# Changing a nanobody against a DUF3343 protein

The target is a DUF3343 domain-containing protein from a Clostridiales bacterium, and the binder is a 121-residue nanobody.

Target sequence: MVDCTAVIGSMTTAQKAQKALATAAIRANVVKLDSSVTKRGCAYGVEYDCIQEANVKAVLNASGICISRIVRGGGYM

Starting nanobody: QVQLVESGGGLVQAGDSLRLSCAASGLTSSIIIMGWFRQAPGREREFVASIFVSSGDTYGTDSVKGRFAISRDNAKNTMYLQMNSLKPEDTAVYYCAAITPSASGRLSVYWGQGTQVTVSS

Predicted structure:
Amino acid sequence: MVDCTAVIGSMTTAQKAQKALATAAIRANVVKLDSSVTKRGCAYGVEYDCIQEANVKAVLNASGICISRIVRGGGYM
Amino acid sequence: QVQLVESGGGLVQAGDSLRLSCAASGLTSSIIIMGWFRQAPGREREFVASIFVSSGDTYGTDSVKGRFAISRDNAKNTMYLQMNSLKPEDTAVYYCAAITPSASGRLSVYWGQGTQVTVSS
């Protein structure tokens, strides 16, 4: 099982993303990402099972929530 | 199988209002999200607004907030987009979309054929 993270930006927007995904029955967690991952300092995203990536993209696109990039391997344990 | 038919587009003047409708038919009980996207000539299709069926939660892109309102009539399987204070930059083909789960666990996206909205100065 491999986790993927969609980098989003603010904590508020990442929380909206997690809520939209939950409403669509997709498990995801809000995570904080540091500058080694984001290029610009700390940002927030949602972590999900990589197998769900197409579904995550579809739901977030339909929620007007932009993904700045996707990071494989979970990132932070 | 979901079919979507948009209606309500037309030519209007800046400041006018229009109401778009999207009628869904087929296996509509499985729809989880409905939304509006638009595409102006030479530009990529962009998100406008959406409504989540189970929660009633709505989303809207910043450029239309305060001017456009999305709603859904549960009994008719019809989604509406009320567009107020229209601007020339709102000129586009407006597409209805619906998202459904499939047996494979993959979400399917269905699109309508589009309705033209033209806002003249």

The site spans two largely helical stretches of the target, K16 to I26 and N55 to G64. Below, residues belong to the nanobody unless labelled as the target's, and numbering is sequential along each chain, not an antibody scheme. Every structure and every effect on binding described here comes from computation, not experiment.

## Round 1: Y59R/G105S

Q: Y59 in CDR2 rests on target S63, and G105 in CDR3 makes a backbone hydrogen bond to target N55. Should I expect Y59R/G105S to leave binding intact, or change it?

A: Expect a large change for the worse. The variant has no reliable pose, and either change could be responsible. The starting design stays.

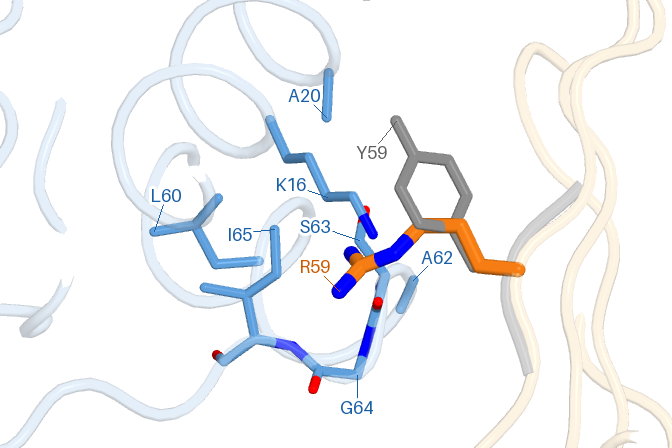
Y59R overlaid on the earlier pose near target K16 and S63, with the old side chain gray, the new one orange and target residues blue. Each close-up shows one of several predicted models, with close polar atoms joined by dashes; the text follows the consensus of the predictions, so the two can differ.

## Round 2: I99L

Q: I99 in CDR3 only grazes target A58 and A62. Is I99L a poorer binder than the best design so far?

A: No, it is predicted to bind better, and is kept. L99 packs against both alanines, and I33 gains contact with target A62. Leucine branches farther from the backbone, which probably helps it reach these small nonpolar residues.

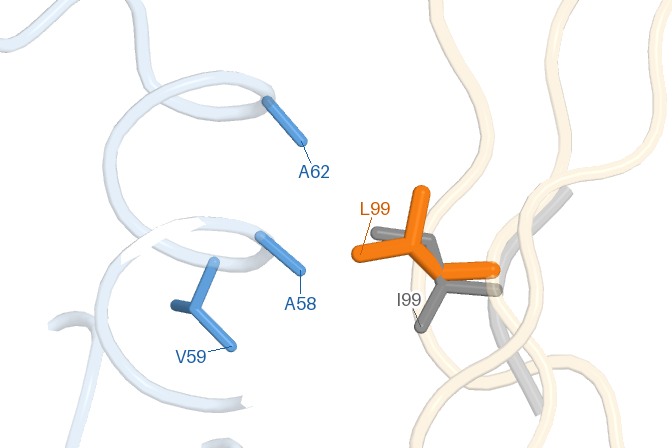
I99L beside target A58, V59 and A62.

## Round 3: T58K/S108N

Q: Neither T58 in CDR2 nor S108 in CDR3 steadily touches the target. Verdict on T58K/S108N?

A: Beneficial in the prediction, and both carry forward. Neither new residue makes steady contact, and I33 loses target A62, so the contacts do not explain the gain.

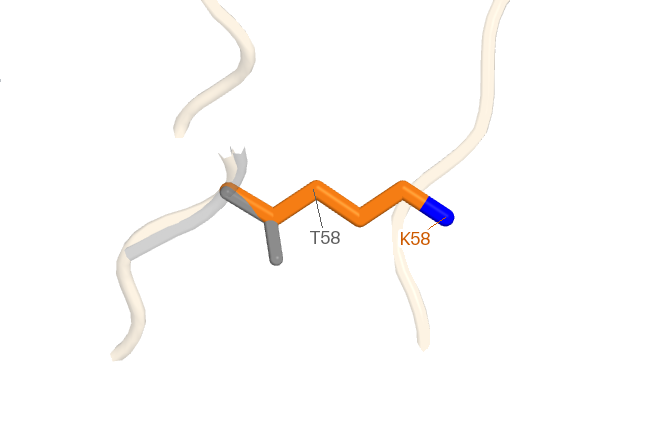
T58K, with no target residue near enough to draw.

## Round 4: F52Y/Y59E

Q: F52 in CDR2 lies against target A20, T23 and V59, while Y59 now meets target K16 and S63. Does F52Y/Y59E do anything to binding?

A: Yes, it greatly weakens predicted binding and is dropped. Y52 trades target V59 for a hydrogen bond to target S63, and E59 only brushes the tyrosine's partners. Added polarity may be poor compensation for lost packing.

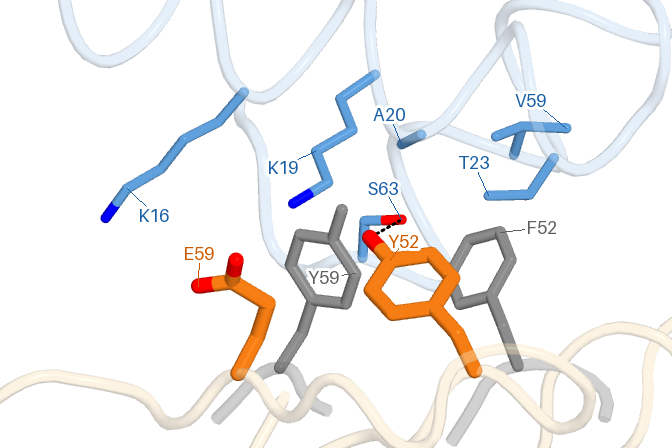
F52Y/Y59E near target K16, A20, T23, V59 and S63.

## Round 5: L99V/P101R

Q: L99 sits against target A58 and A62, while P101 in CDR3 has no lasting contact. With L99V/P101R, is binding increased, decreased or unchanged?

A: Increased, as computed, and both changes are kept. V99 hardly reaches the alanines, but R101 hydrogen bonds to the backbone of target A24. I33 regains target A62, I32 loses target A24, and D57 loses its salt bridge to target K19. K65 also no longer lies near the like charge of target K16. The new bond may help, but neither change is tested alone.

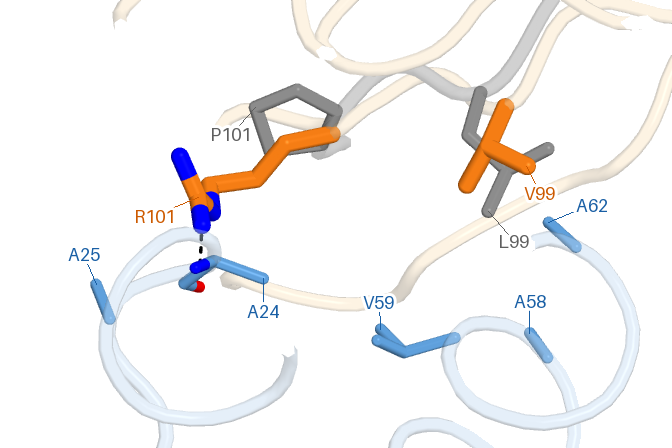
L99V/P101R near target A24, A58 and A62.

## Round 6: F52Y/L107Q

Q: F52 covers target A20, T23 and V59. L107 in CDR3 holds target N55 through packing and a backbone hydrogen bond. Should I expect F52Y/L107Q to leave binding intact?

A: No, expect it to be much worse. No dependable pose emerges, possibly because both changes put polar groups where nonpolar ones fit. Neither is kept.

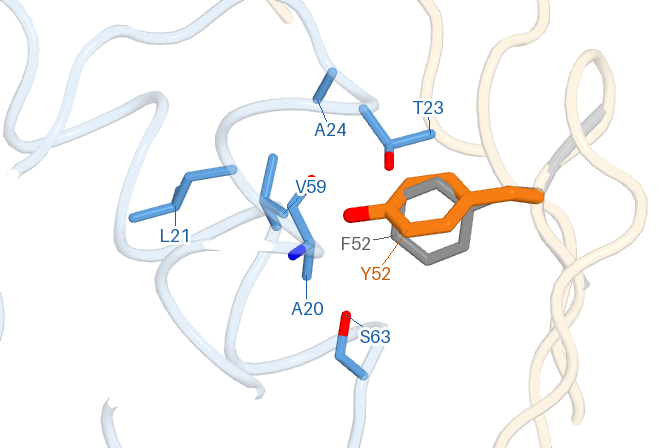
F52Y overlaid on the earlier pose near target A20, T23 and V59.

## Round 7: S55G/L107V

Q: S55 in CDR2 skims target T23, and L107 engages target N55. Is S55G/L107V a poorer binder than the best design so far?

A: Yes, a far poorer one in the model, so it is set aside. G55 has no steady contact, and V107 still packs against target N55 but loses the hydrogen bond. Y59 loses target S63, although the D57 salt bridge returns. Valine's branching or glycine's flexibility may shift the loops.

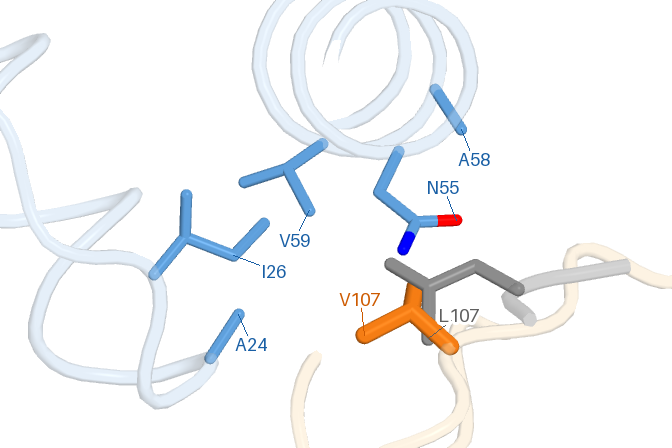
L107V near target I26, N55 and V59.

## Round 8: F52W

Q: The F52 ring spans target A20, T23 and V59. Verdict on F52W?

A: Strongly detrimental to predicted binding, and discarded. The variant cannot be placed with confidence. Tryptophan is also aromatic, so its extra bulk is a likely problem.

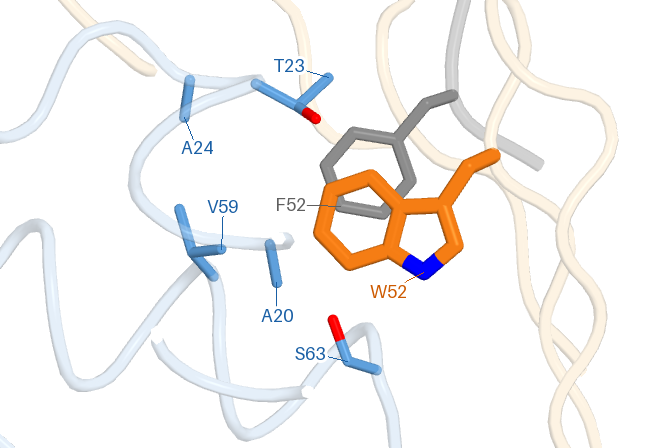
F52W beside target A20, T23 and V59.

## Round 9: S54R/R101P

Q: S54 in CDR2 lightly touches target T23, and R101 bonds to the backbone of target A24. Does S54R/R101P affect binding at all?

A: Yes, it sharply weakens computed binding and is rejected. Neither new residue keeps a steady contact. Proline cannot donate arginine's hydrogen bond, which may explain part of the loss.

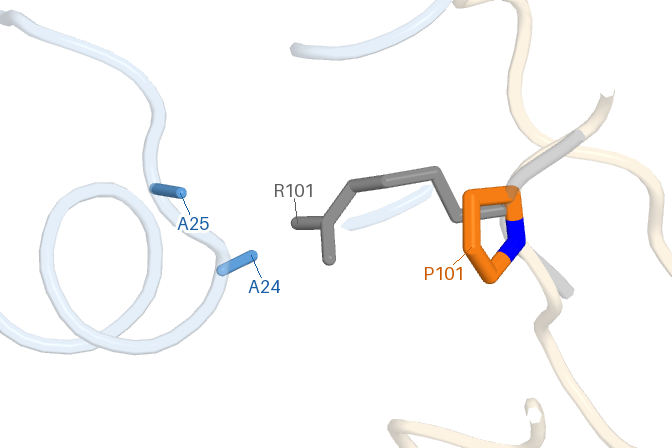
R101P beside target A24 and A25.

## Round 10: Y59N/R106S

Q: Y59 leans on target K16 and S63, and R106 in CDR3 grazes target N55. Does Y59N/R106S leave binding increased, decreased or unchanged?

A: Greatly decreased, by prediction, so neither stays. N59 keeps only target S63, S106 still grazes target N55, and F52 loses target V59. The D57 salt bridge returns, but asparagine may be too short to replace the ring.

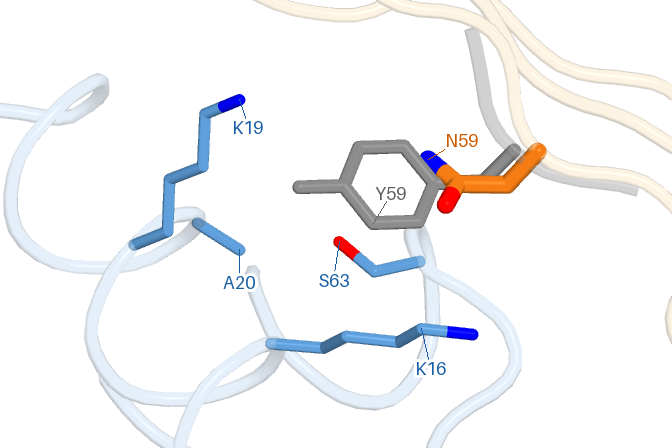
Y59N near target K16 and S63.

## Round 11: F52V/G105S

Q: F52 contacts target A20, T23 and V59, and the G105 backbone bonds to target N55. Should I expect F52V/G105S to alter binding?

A: Yes, expect a steep decline, and the pair is dropped. No pose is trustworthy. Valine may leave a gap, or serine may crowd a loop suited to glycine.

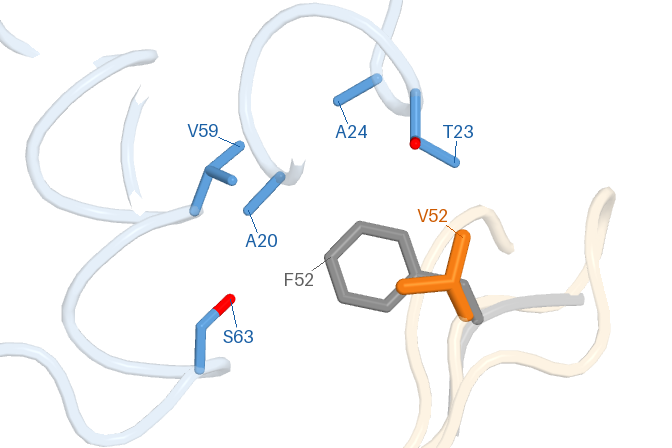
F52V overlaid on the earlier pose near target A20, T23 and V59.

## Round 12: Y59R

Q: Y59 packs against target K16 and S63. Is Y59R alone a poorer binder than the best design so far?

A: Yes, it is predicted to be far poorer and is not kept. R59 touches both partners but puts positive charge beside target K16, suggesting repulsion. F52 loses target V59, and both backbone hydrogen bonds to target N55 disappear.

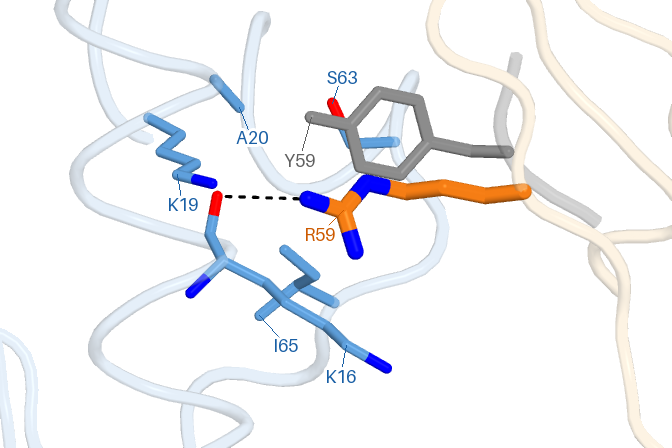
Y59R near target K16, K19 and S63.

## Round 13: F52L/L107A

Q: F52 meets target A20, T23 and V59, while L107 holds target N55. Verdict on F52L/L107A?

A: Highly detrimental in the model, and rejected. The pose is uncertain. Both side chains stay nonpolar but shrink, so they may fill the interface less well.

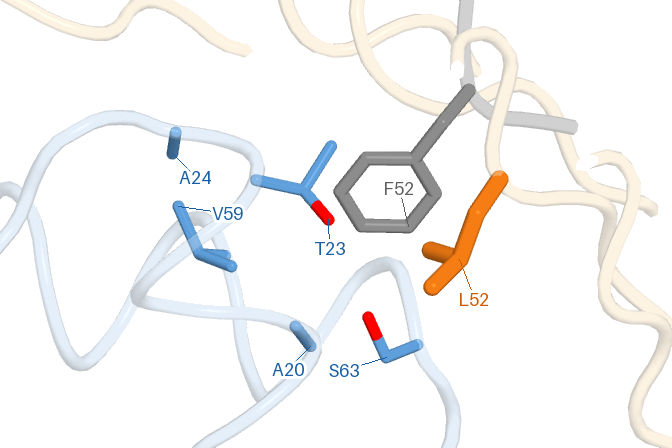
F52L beside target A20, T23 and V59.

## Round 14: Y59L

Q: Y59 lies against target K16 and S63. Does Y59L do anything to binding?

A: Yes, it greatly weakens predicted binding, so tyrosine stays. No reliable pose is found. Leucine is uncharged, which suggests that this position depends on tyrosine's ring or hydroxyl as well as on avoiding repulsion.

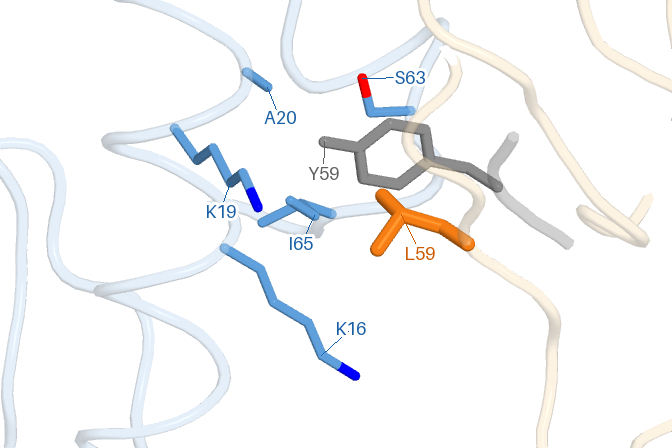
Y59L near target K16 and S63.

## Round 15: V99I/R101P

Q: V99 brushes target A58 and A62, and R101 bonds to target A24. With V99I/R101P, is binding increased, decreased or unchanged?

A: Decreased, as computed, so both reversions are dropped. I99 also only brushes the alanines, P101 has no steady contact, and I33 loses target A62. The missing hydrogen bond is again a plausible cost.

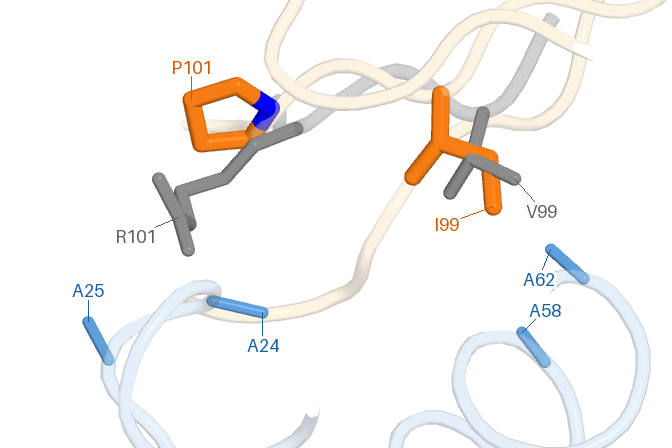
V99I/R101P near target A24, A58 and A62.

## Round 16: R101D/L107T

Q: R101 and L107 link CDR3 to target A24 and N55, respectively. Should I expect R101D/L107T to leave binding intact?

A: No, expect a large loss, and neither is retained. Without a dependable pose the cause is unclear, though aspartate cannot donate arginine's bond and threonine offers less nonpolar surface than leucine.

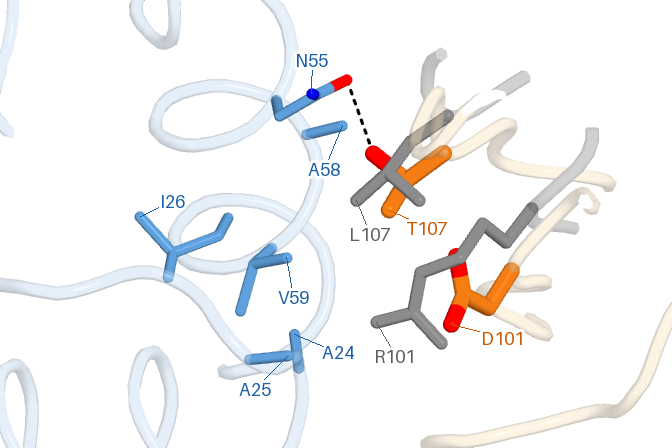
R101D/L107T near target A24, I26 and N55.

## Round 17: S54R/V99I

Q: S54 just reaches target T23, as V99 does target A58 and A62. Is S54R/V99I a poorer binder than the best design so far?

A: Yes, poorer in the prediction, and set aside. R54 finds no steady partner. I99 packs against both alanines, but I33 loses target A62 and F52 loses target V59, which may outweigh that gain.

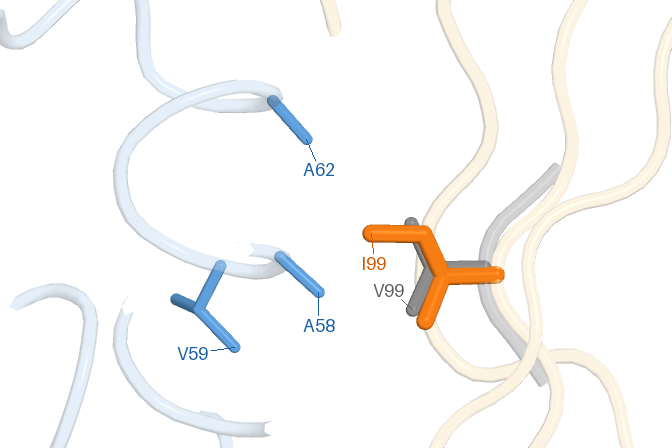
V99I beside target A58, V59 and A62.

## Round 18: R101F/R106L

Q: R101 bonds to the backbone of target A24, and R106 skims target N55. Verdict on R101F/R106L?

A: Strongly detrimental to modelled binding, and discarded. F101 makes no lasting contact, and L106 only grazes target A54 and N55. The D57 salt bridge returns but apparently cannot make up for replacing the arginines.

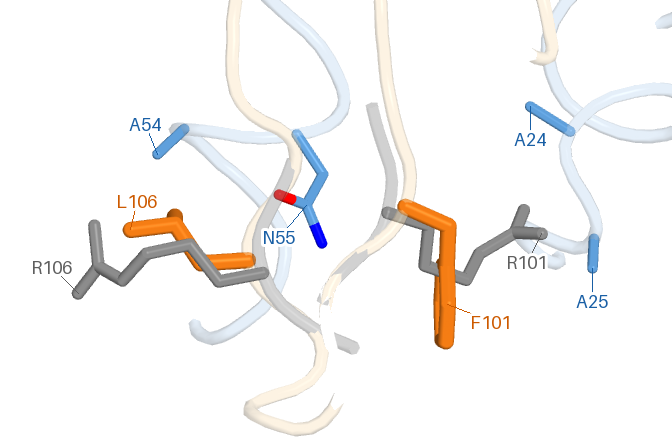
R101F/R106L near target A24, A54 and N55.

## What this target wants from a binder

The best design overall comes from round 5. It carries T58K/I99V/P101R/S108N relative to the start, has a confidently modelled interface, and is predicted to bind far better.

Final nanobody: QVQLVESGGGLVQAGDSLRLSCAASGLTSSIIIMGWFRQAPGREREFVASIFVSSGDKYGTDSVKGRFAISRDNAKNTMYLQMNSLKPEDTAVYYCAAVTRSASGRLNVYWGQGTQVTVSS

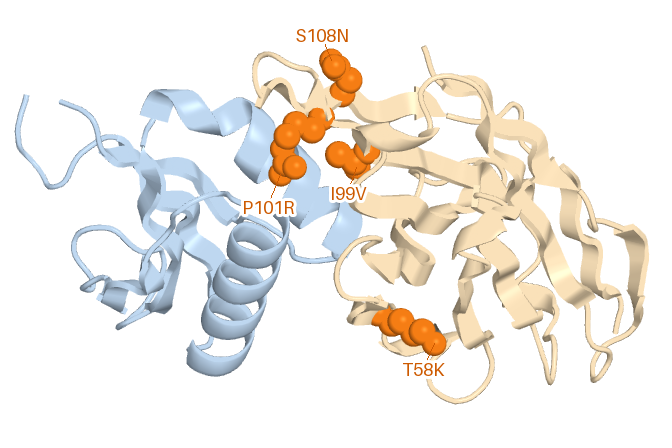
The final complex, with the target pale blue, the nanobody pale orange and side chains that differ from the start as orange spheres.

The predictions favor phenylalanine at 52, against target A20, T23 and V59, and tyrosine at 59, against target K16 and S63. Single changes argue against tryptophan at 52 and against arginine or leucine at 59. Smaller or more polar replacements also fare badly, though these others come only in pairs.

In CDR3, they favor arginine at 101 for its bond to target A24, with glycine at 105 and leucine at 107 making backbone bonds to target N55. These preferences also rest on paired changes. Position 99 suits an aliphatic residue: leucine beats isoleucine directly, and valine serves alongside R101.

I33, F37 and F47 add nonpolar packing from target V59 to G64, and S50 bonds to the backbone of target A62, though none of the four is varied. Overall, the predictions favor preserving this close fit and its backbone bonds, keeping positive charge away from target K16, and not trading those contacts for a salt bridge to target K19.